# Mutating a minibinder against bacterial ribonuclease P protein

The target is the protein component of bacterial ribonuclease P.

Target sequence: MSQQSFTRNDRLRNQAEIRLALREGKKRSFPELVFYRLDNDLGHARIGFAVSRKVGKAVYRNRLKRRLREAFRLSAGRYLPYDLMVVARPAARDAAYSVLRGRLDSVLR

Starting binder sequence: NEEEERQERFIEALFSLVTSYGVDDERAARAERELGEMGYSKNEIDDLHAIGENNYNETGDEELFREFARELFKMQ

Predicted complex (target, then binder):
Amino acid sequence: MSQQSFTRNDRLRNQAEIRLALREGKKRSFPELVFYRLDNDLGHARIGFAVSRKVGKAVYRNRLKRRLREAFRLSAGRYLPYDLMVVARPAARDAAYSVLRGRLDSVLR
Amino acid sequence: NEEEERQERFIEALFSLVTSYGVDDERAARAERELGEMGYSKNEIDDLHAIGENNYNETGDEELFREFARELFKMQ
Repeated sequence: MSQQSFTRNDRLRNQAEIRLALREGKKRSFPELVFYRLDNDLGHARIGFAVSRKVGKAVYRNRLKRRLREAFRLSAGRYLPYDLMVVARPAARDAAYSVLRGRLDSVLR
Repeated sequence: NEEEERQERFIEALFSLVTSYGVDDERAARAERELGEMGYSKNEIDDLHAIGENNYNETGDEELFREFARELFKMQ
């Protein structure tokens, strides 16, 4: 049984690539999250996270990242050629999964 | 000049915020206040903090962070 997991190929972690997404990407802001979306040449999407200690202790920050990765893994948009940088606001800590999923789906189109 | 002075204020305040948050409450509060006095909203400060912390956590290098923060300032 094959499963589509979240792997290193799905991650946007290189600082130069993150800077490019921040500079040239299309910005979309919500109360919980800010997205920077930039076209890439990879044939699939990548997602990166900036989640500061203002969101909470490590357990909360890791849970938020895990929920966003799950939303990305399940998104049809993961096959689109976009680099997506996600900046979490403190309000993201307590946002419902459906809200986080809806925000992500709206920008990965 | 005034733009260069403003840029340096931004870099110093952001570096101070990133390195002090959760460690030195008074320094972190001063850094946030400085950014607020420069005209950044609470949301903007929170976003900059997250972006800056992400960079510094990866690089661990003050000079590289300052170059990155200079770029952030110009993106505003």

Every structure and binding outcome here is predicted by computation; none is measured.

## Trial 1: A50H

A50H ranks far below the starting design, which remains the template. Binder Ala50, on helix 3, rests against the target's own Ala50, whereas the histidine variant has no reliable placement on the target. The ring is probably too large for a space that suits a methyl group.

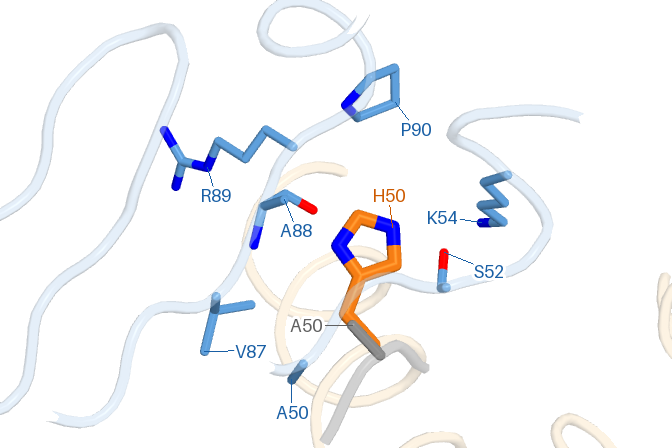
A50H near target Ala50, Ser52 and Val87, with the old side chain gray, the new one orange and target residues blue. The close-ups each come from a single predicted structure, whose polar contacts are dashed; the text counts only contacts that most of the models share.

## Trial 2: Y21R+I45V+T59V

Predicted affinity decreases sharply with Y21R+I45V+T59V. Binder Tyr21, in a loop, lies against target Arg53 and Lys54, and its backbone hydrogen-bonds to Arg53. Arginine loses these contacts and puts a positive charge near Lys54, suggesting repulsion. Binder Asp46 and His49 also lose their packing with target Pro90 and Lys54, respectively. Binder positions 45 and 59 make little contact before or after.

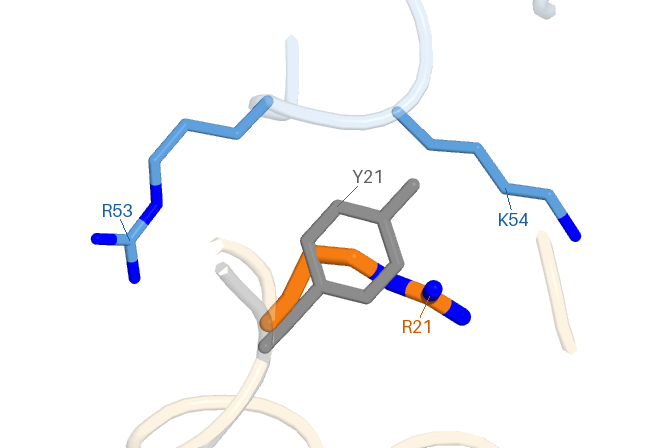
Y21R with target Arg53 and Lys54.

## Trial 3: Y21E+N54H+N55H

Y21E+N54H+N55H underperforms heavily in silico. In the template, binder Asn54 hydrogen-bonds to the backbone of target Phe49, and binder Asn55 to target Gln15. Replacing both amides along with the Tyr21 ring leaves the binding mode uncertain, and no single mutation can be blamed.

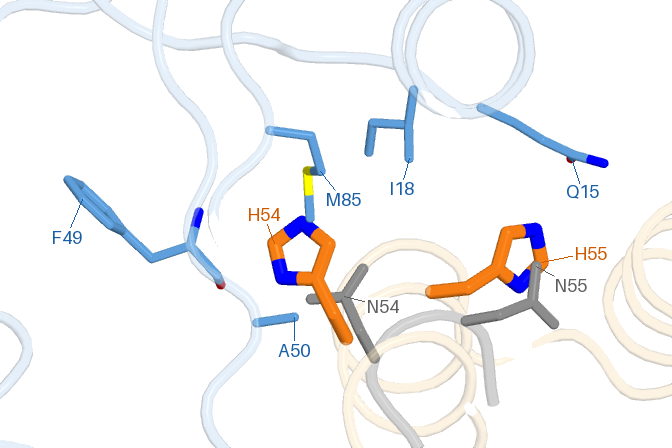
N54H and N55H with target Gln15, Phe49 and Ala50.

## Trial 4: Y21R

Y21R alone makes the design much less likely to bind, by the model. No dependable complex emerges, so this mutation is damaging even without the valines of trial 2. A cation is plausibly a poor substitute for a ring lying along the positive target Arg53 and Lys54.

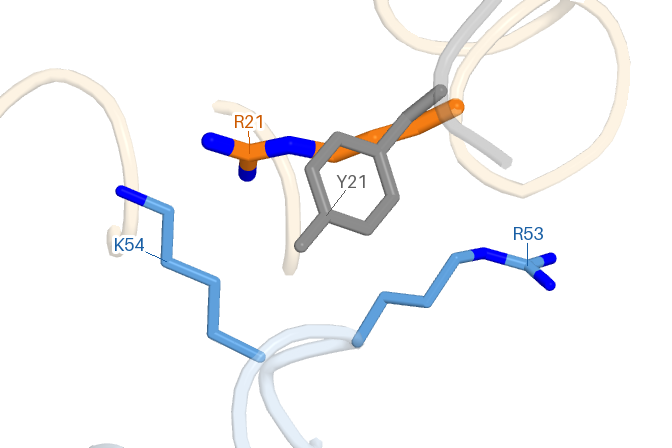
Y21R beside target Arg53 and Lys54.

## Trial 5: E32A+N43K+A50V

E32A+N43K+A50V ranks far lower than the template. Its placement is unresolved, and each mutation is suspect. E32A removes the acid that forms a salt bridge with target Lys54, N43K adds positive charge where asparagine meets target Arg89, and A50V adds bulk opposite target Ala50.

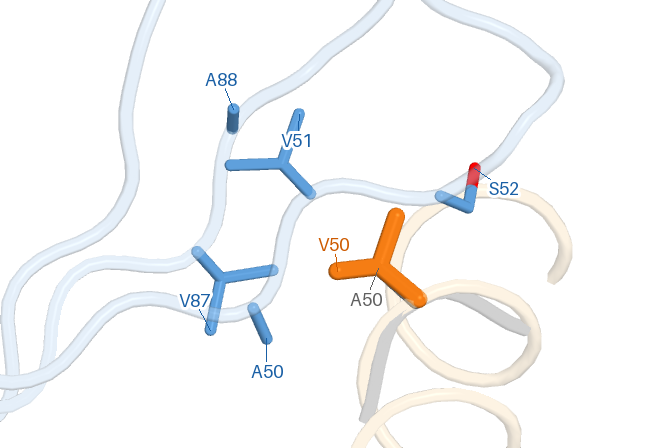
A50V overlaid on the template's pose, near target Ala50, Ser52 and Val87.

## Trial 6: N43E+D46E

With N43E+D46E, predicted affinity decreases greatly. In the template, binder Asn43 touches target Arg89, while binder Asp46 pairs with target Lys54 and leans on target Pro90. Glutamates look electrostatically suitable, yet the model cannot settle on a complex. Their extra length may fit poorly at one or both sites.

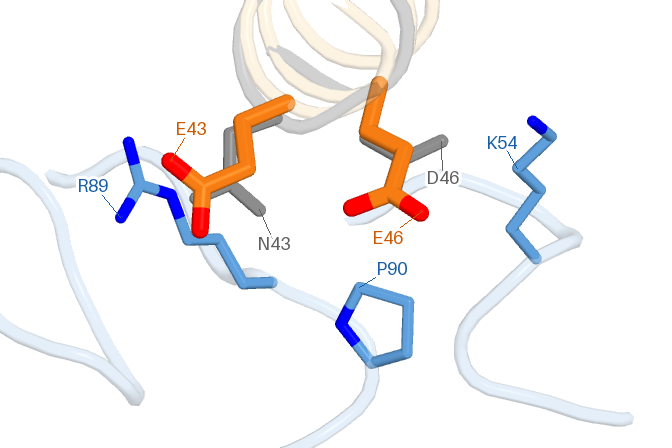
N43E and D46E with target Lys54, Arg89 and Pro90.

## Trial 7: Y21F+I51Y

Y21F+I51Y is computed to be strongly unfavorable. Binder Ile51 sits on a hydrophobic patch formed by target Leu22 and Val87, and the variant has no clear docking position. Crowding by Tyr51 seems a likelier cause than losing the Tyr21 hydroxyl, though the two are not separated.

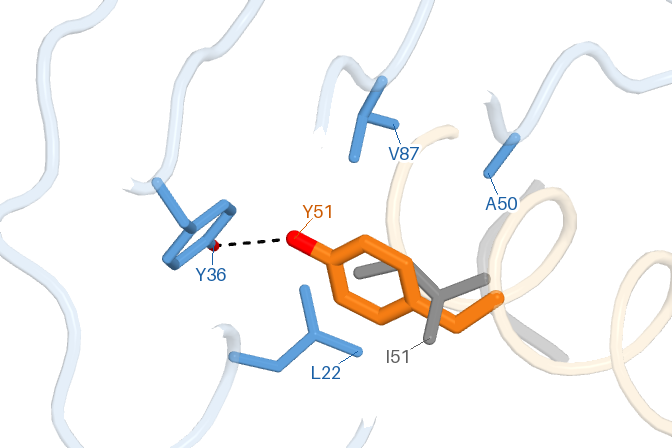
I51Y among target Leu22, Tyr36, Ala50 and Val87.

## Trial 8: E32L+I51K

In silico, E32L+I51K underperforms by a wide margin. There is no trustworthy complex to inspect, but the old contacts suggest two costs. Leucine cannot replace the salt bridge from binder Glu32 to target Lys54, and lysine would bring a charge onto nonpolar target Leu22 and Val87.

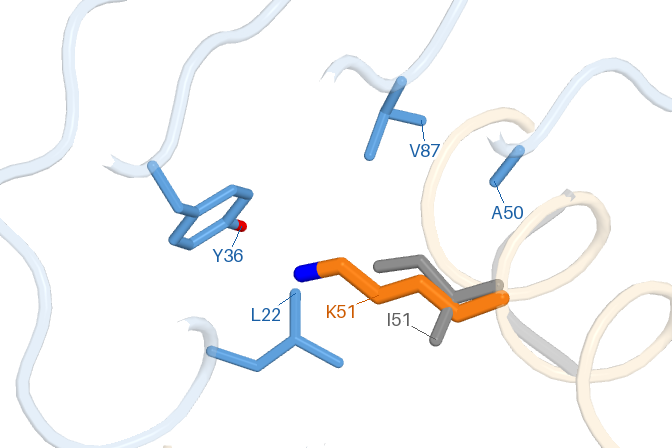
I51K overlaid on the template's pose, near target Leu22 and Val87.

## Trial 9: N54I+E58Q

Predicted affinity increases with N54I+E58Q, which becomes the template. Binder Ile54 still contacts target Ala50 but gives up the hydrogen bond to the target Phe49 backbone. Where binder Glu58 only rests against target Gln15, Gln58 also hydrogen-bonds to it and to the target Arg13 backbone. An amide can donate hydrogen bonds that a carboxylate cannot, which may explain the gain, although neither mutation is tested alone.

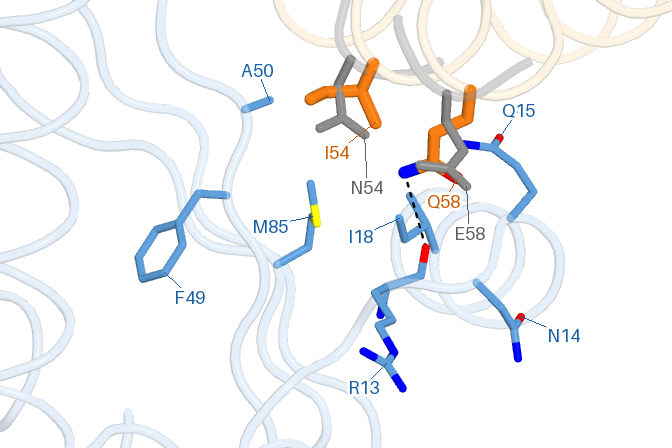
N54I and E58Q with target Arg13, Gln15, Phe49 and Ala50.

## Trial 10: E32G+A50K+F68Y

E32G+A50K+F68Y ranks far below the new template. The variant cannot be placed with confidence. Glycine forfeits the salt bridge to target Lys54, lysine probably overfills the space by target Ala50 and Ser52, and tyrosine adds a hydroxyl to the ring that meets target Arg19 and Leu22. Any of these could contribute.

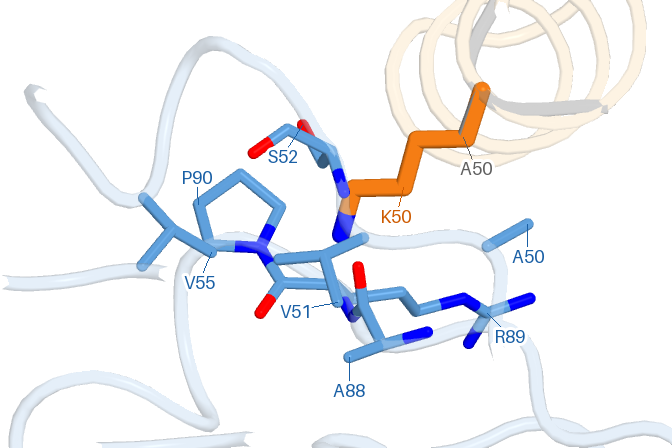
A50K overlaid on the template's pose, near target Ala50, Ser52 and Pro90.

## Trial 11: N43D+D46Y

By the model, N43D+D46Y is far less likely to bind. Binder Asp43 keeps the contact with target Arg89 and adds a salt bridge to it. Binder Tyr46 lies against target Lys54 and Pro90 but lacks the ion pair that Asp46 makes with Lys54. That loss, or the ring's bulk, may outweigh the new bridge.

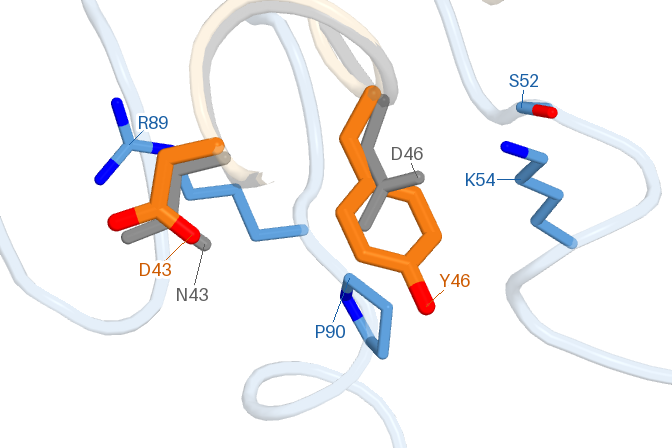
N43D and D46Y with target Lys54, Arg89 and Pro90.

## Trial 12: F68Q

F68Q decreases predicted affinity steeply. Binder Phe68, on helix 4, presses against target Arg19 and Leu22, which glutamine only grazes. Elsewhere, binder Glu67 gains a salt bridge to target Arg19, and binder Gln58 loses its bond to the target Arg13 backbone. The aromatic packing appears to be worth more than the added ion pair.

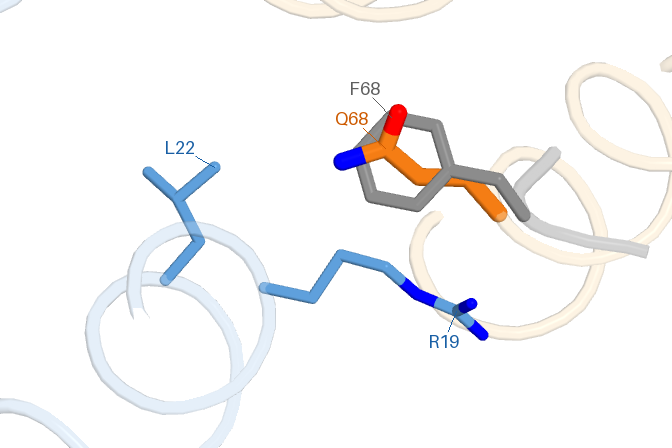
F68Q with target Arg19 and Leu22.

## Trial 13: V23K

V23K outperforms the template in silico and is carried forward. Neither valine nor lysine at this binder loop position keeps a consistent contact with the target. The backbone of binder Ile54 gains a hydrogen bond to target Gln15, but the contacts offer no direct explanation for the improvement.

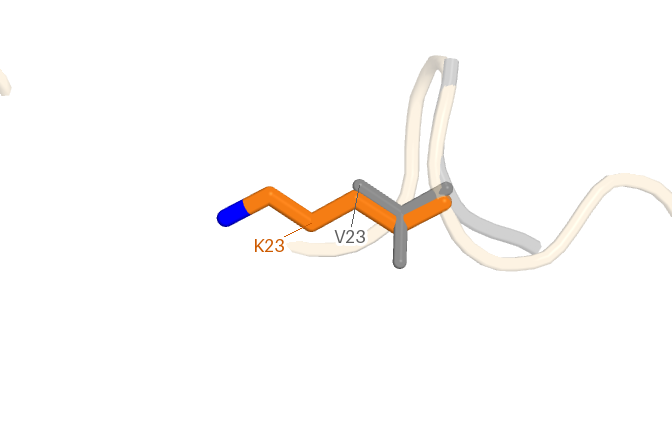
V23K, with no target residue near enough to draw.

## Trial 14: D25P+E67S+E71D

D25P+E67S+E71D ranks about level with the template and is not adopted. Binder position 25 stays off the interface. Binder Ser67 hydrogen-bonds to target Arg19, which Glu67 only brushes, and binder Asp71 preserves the salt bridge from Glu71 to that arginine. Binder Met75 also picks up target Tyr36. Extra contacts evidently need not raise predicted affinity.

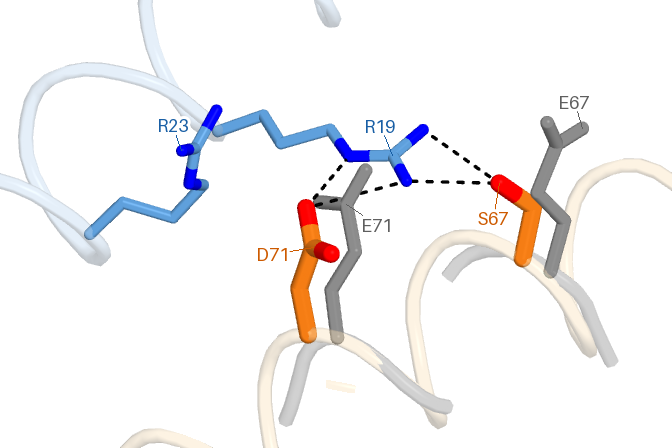
E67S and E71D with target Arg19 and Arg23.

## Trial 15: E37A+H49Q+I54N

E37A+H49Q+I54N is computed to be favorable and becomes the template. Binder His49 rests on target Arg53, whereas Gln49 hydrogen-bonds to target Ser52 and Lys54 and lies along the lysine. Restored binder Asn54 regains the bond to the target Phe49 backbone and also bonds to target Gln15. Binder position 37 makes no lasting contact either way.

The added hydrogen bonds plausibly drive the gain, even though binder Lys23 and Lys42 now sit near the like charges of target Arg53 and Lys54. The reversion also hints that Ile54 is not the source of the improvement in trial 9.

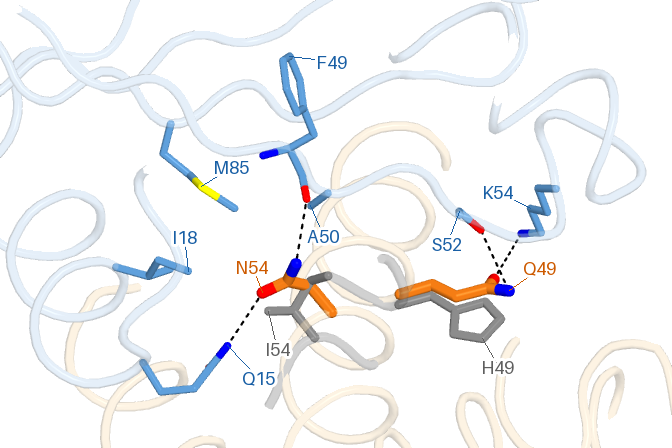
H49Q and I54N with target Gln15, Phe49, Ser52 and Lys54.

## Trial 16: I51A+E53L+Q58R

I51A+E53L+Q58R greatly underperforms in silico. No clear binding mode survives changing three contact sites together. Alanine offers less surface to target Leu22 and Val87, leucine cannot reproduce the bond from binder Glu53 to the target Arg53 backbone, and arginine replaces the amide that engages target Arg13 and Gln15. Their separate costs are unknown.

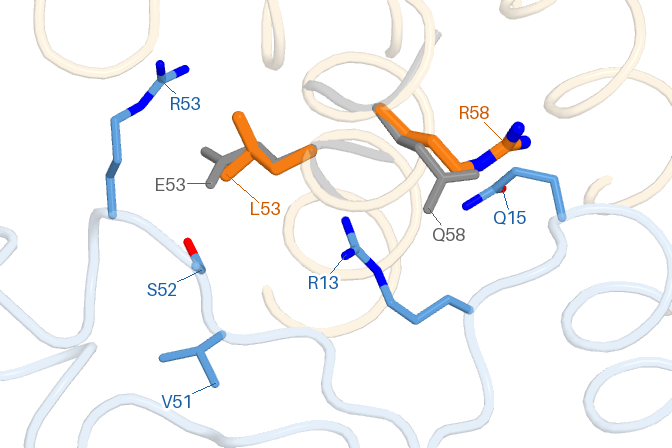
E53L and Q58R overlaid on the template's pose, near target Arg13, Gln15, Ser52 and Arg53.

## Trial 17: E32N+A50R

A large decrease in predicted affinity follows E32N+A50R. The model finds no convincing complex. Neutral asparagine cannot keep the salt bridge from binder Glu32 to target Lys54, and arginine is probably too large to fit against target Ala50 and Ser52, consistent with the other enlargements of binder Ala50.

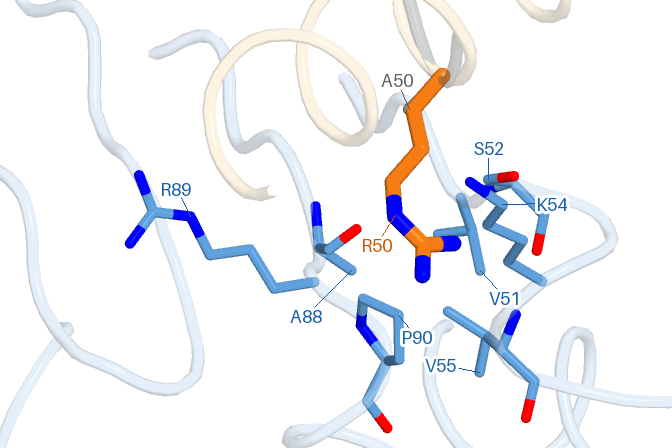
A50R overlaid on the template's pose, near target Ser52, Lys54 and Arg89.

## Final design: V23K+E37A+H49Q+E58Q

The best design is the template from trial 15, which ranks far higher than the start and has a confidently predicted interface. It carries V23K+E37A+H49Q+E58Q, with position 54 back to asparagine.

Final binder sequence: NEEEERQERFIEALFSLVTSYGKDDERAARAERELGAMGYSKNEIDDLQAIGENNYNQTGDEELFREFARELFKMQ

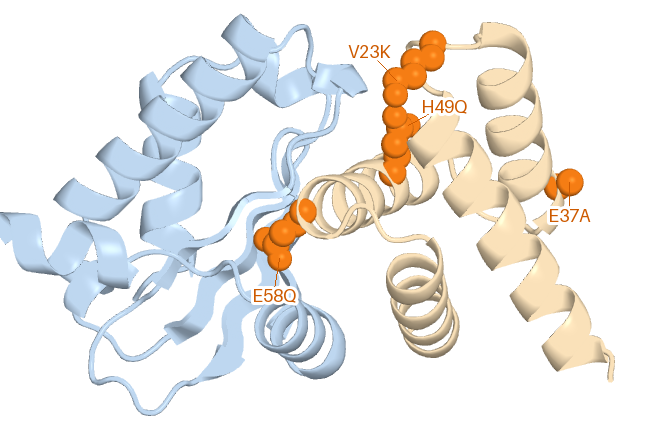
The final complex, with the target pale blue, the binder pale orange and side chains that differ from the start as orange spheres.

## What this target wants from a binder

The predictions favor an interface built on binder helix 3, with a small alanine at position 50 opposite target Ala50 and an aliphatic isoleucine at 51 on target Leu22 and Val87. Aromatic binder residues flank this core: Tyr21 against target Arg53 and Lys54, and Phe68 against target Arg19 and Leu22.

Around it, the model favors keeping acids opposite the target's basic residues: binder Glu32 and Asp46 at Lys54, Asp47 at Arg89, and Glu53 at Arg53. The best design also uses neutral amides for hydrogen bonds: binder Gln49 to target Ser52 and Lys54, and binder Asn54, Asn55 and Gln58 to target Gln15 and nearby backbone. Support for these acids and amides comes from modelled contacts and combined mutations, so their individual value is less certain.

The clearest things to avoid, each predicted to be costly alone, are bulk at binder position 50, arginine at 21 and a polar replacement for the ring at 68. Combinations that replace binder Glu32, Asp46 or Ile51 also all rank far lower, even one that keeps the charge at 46.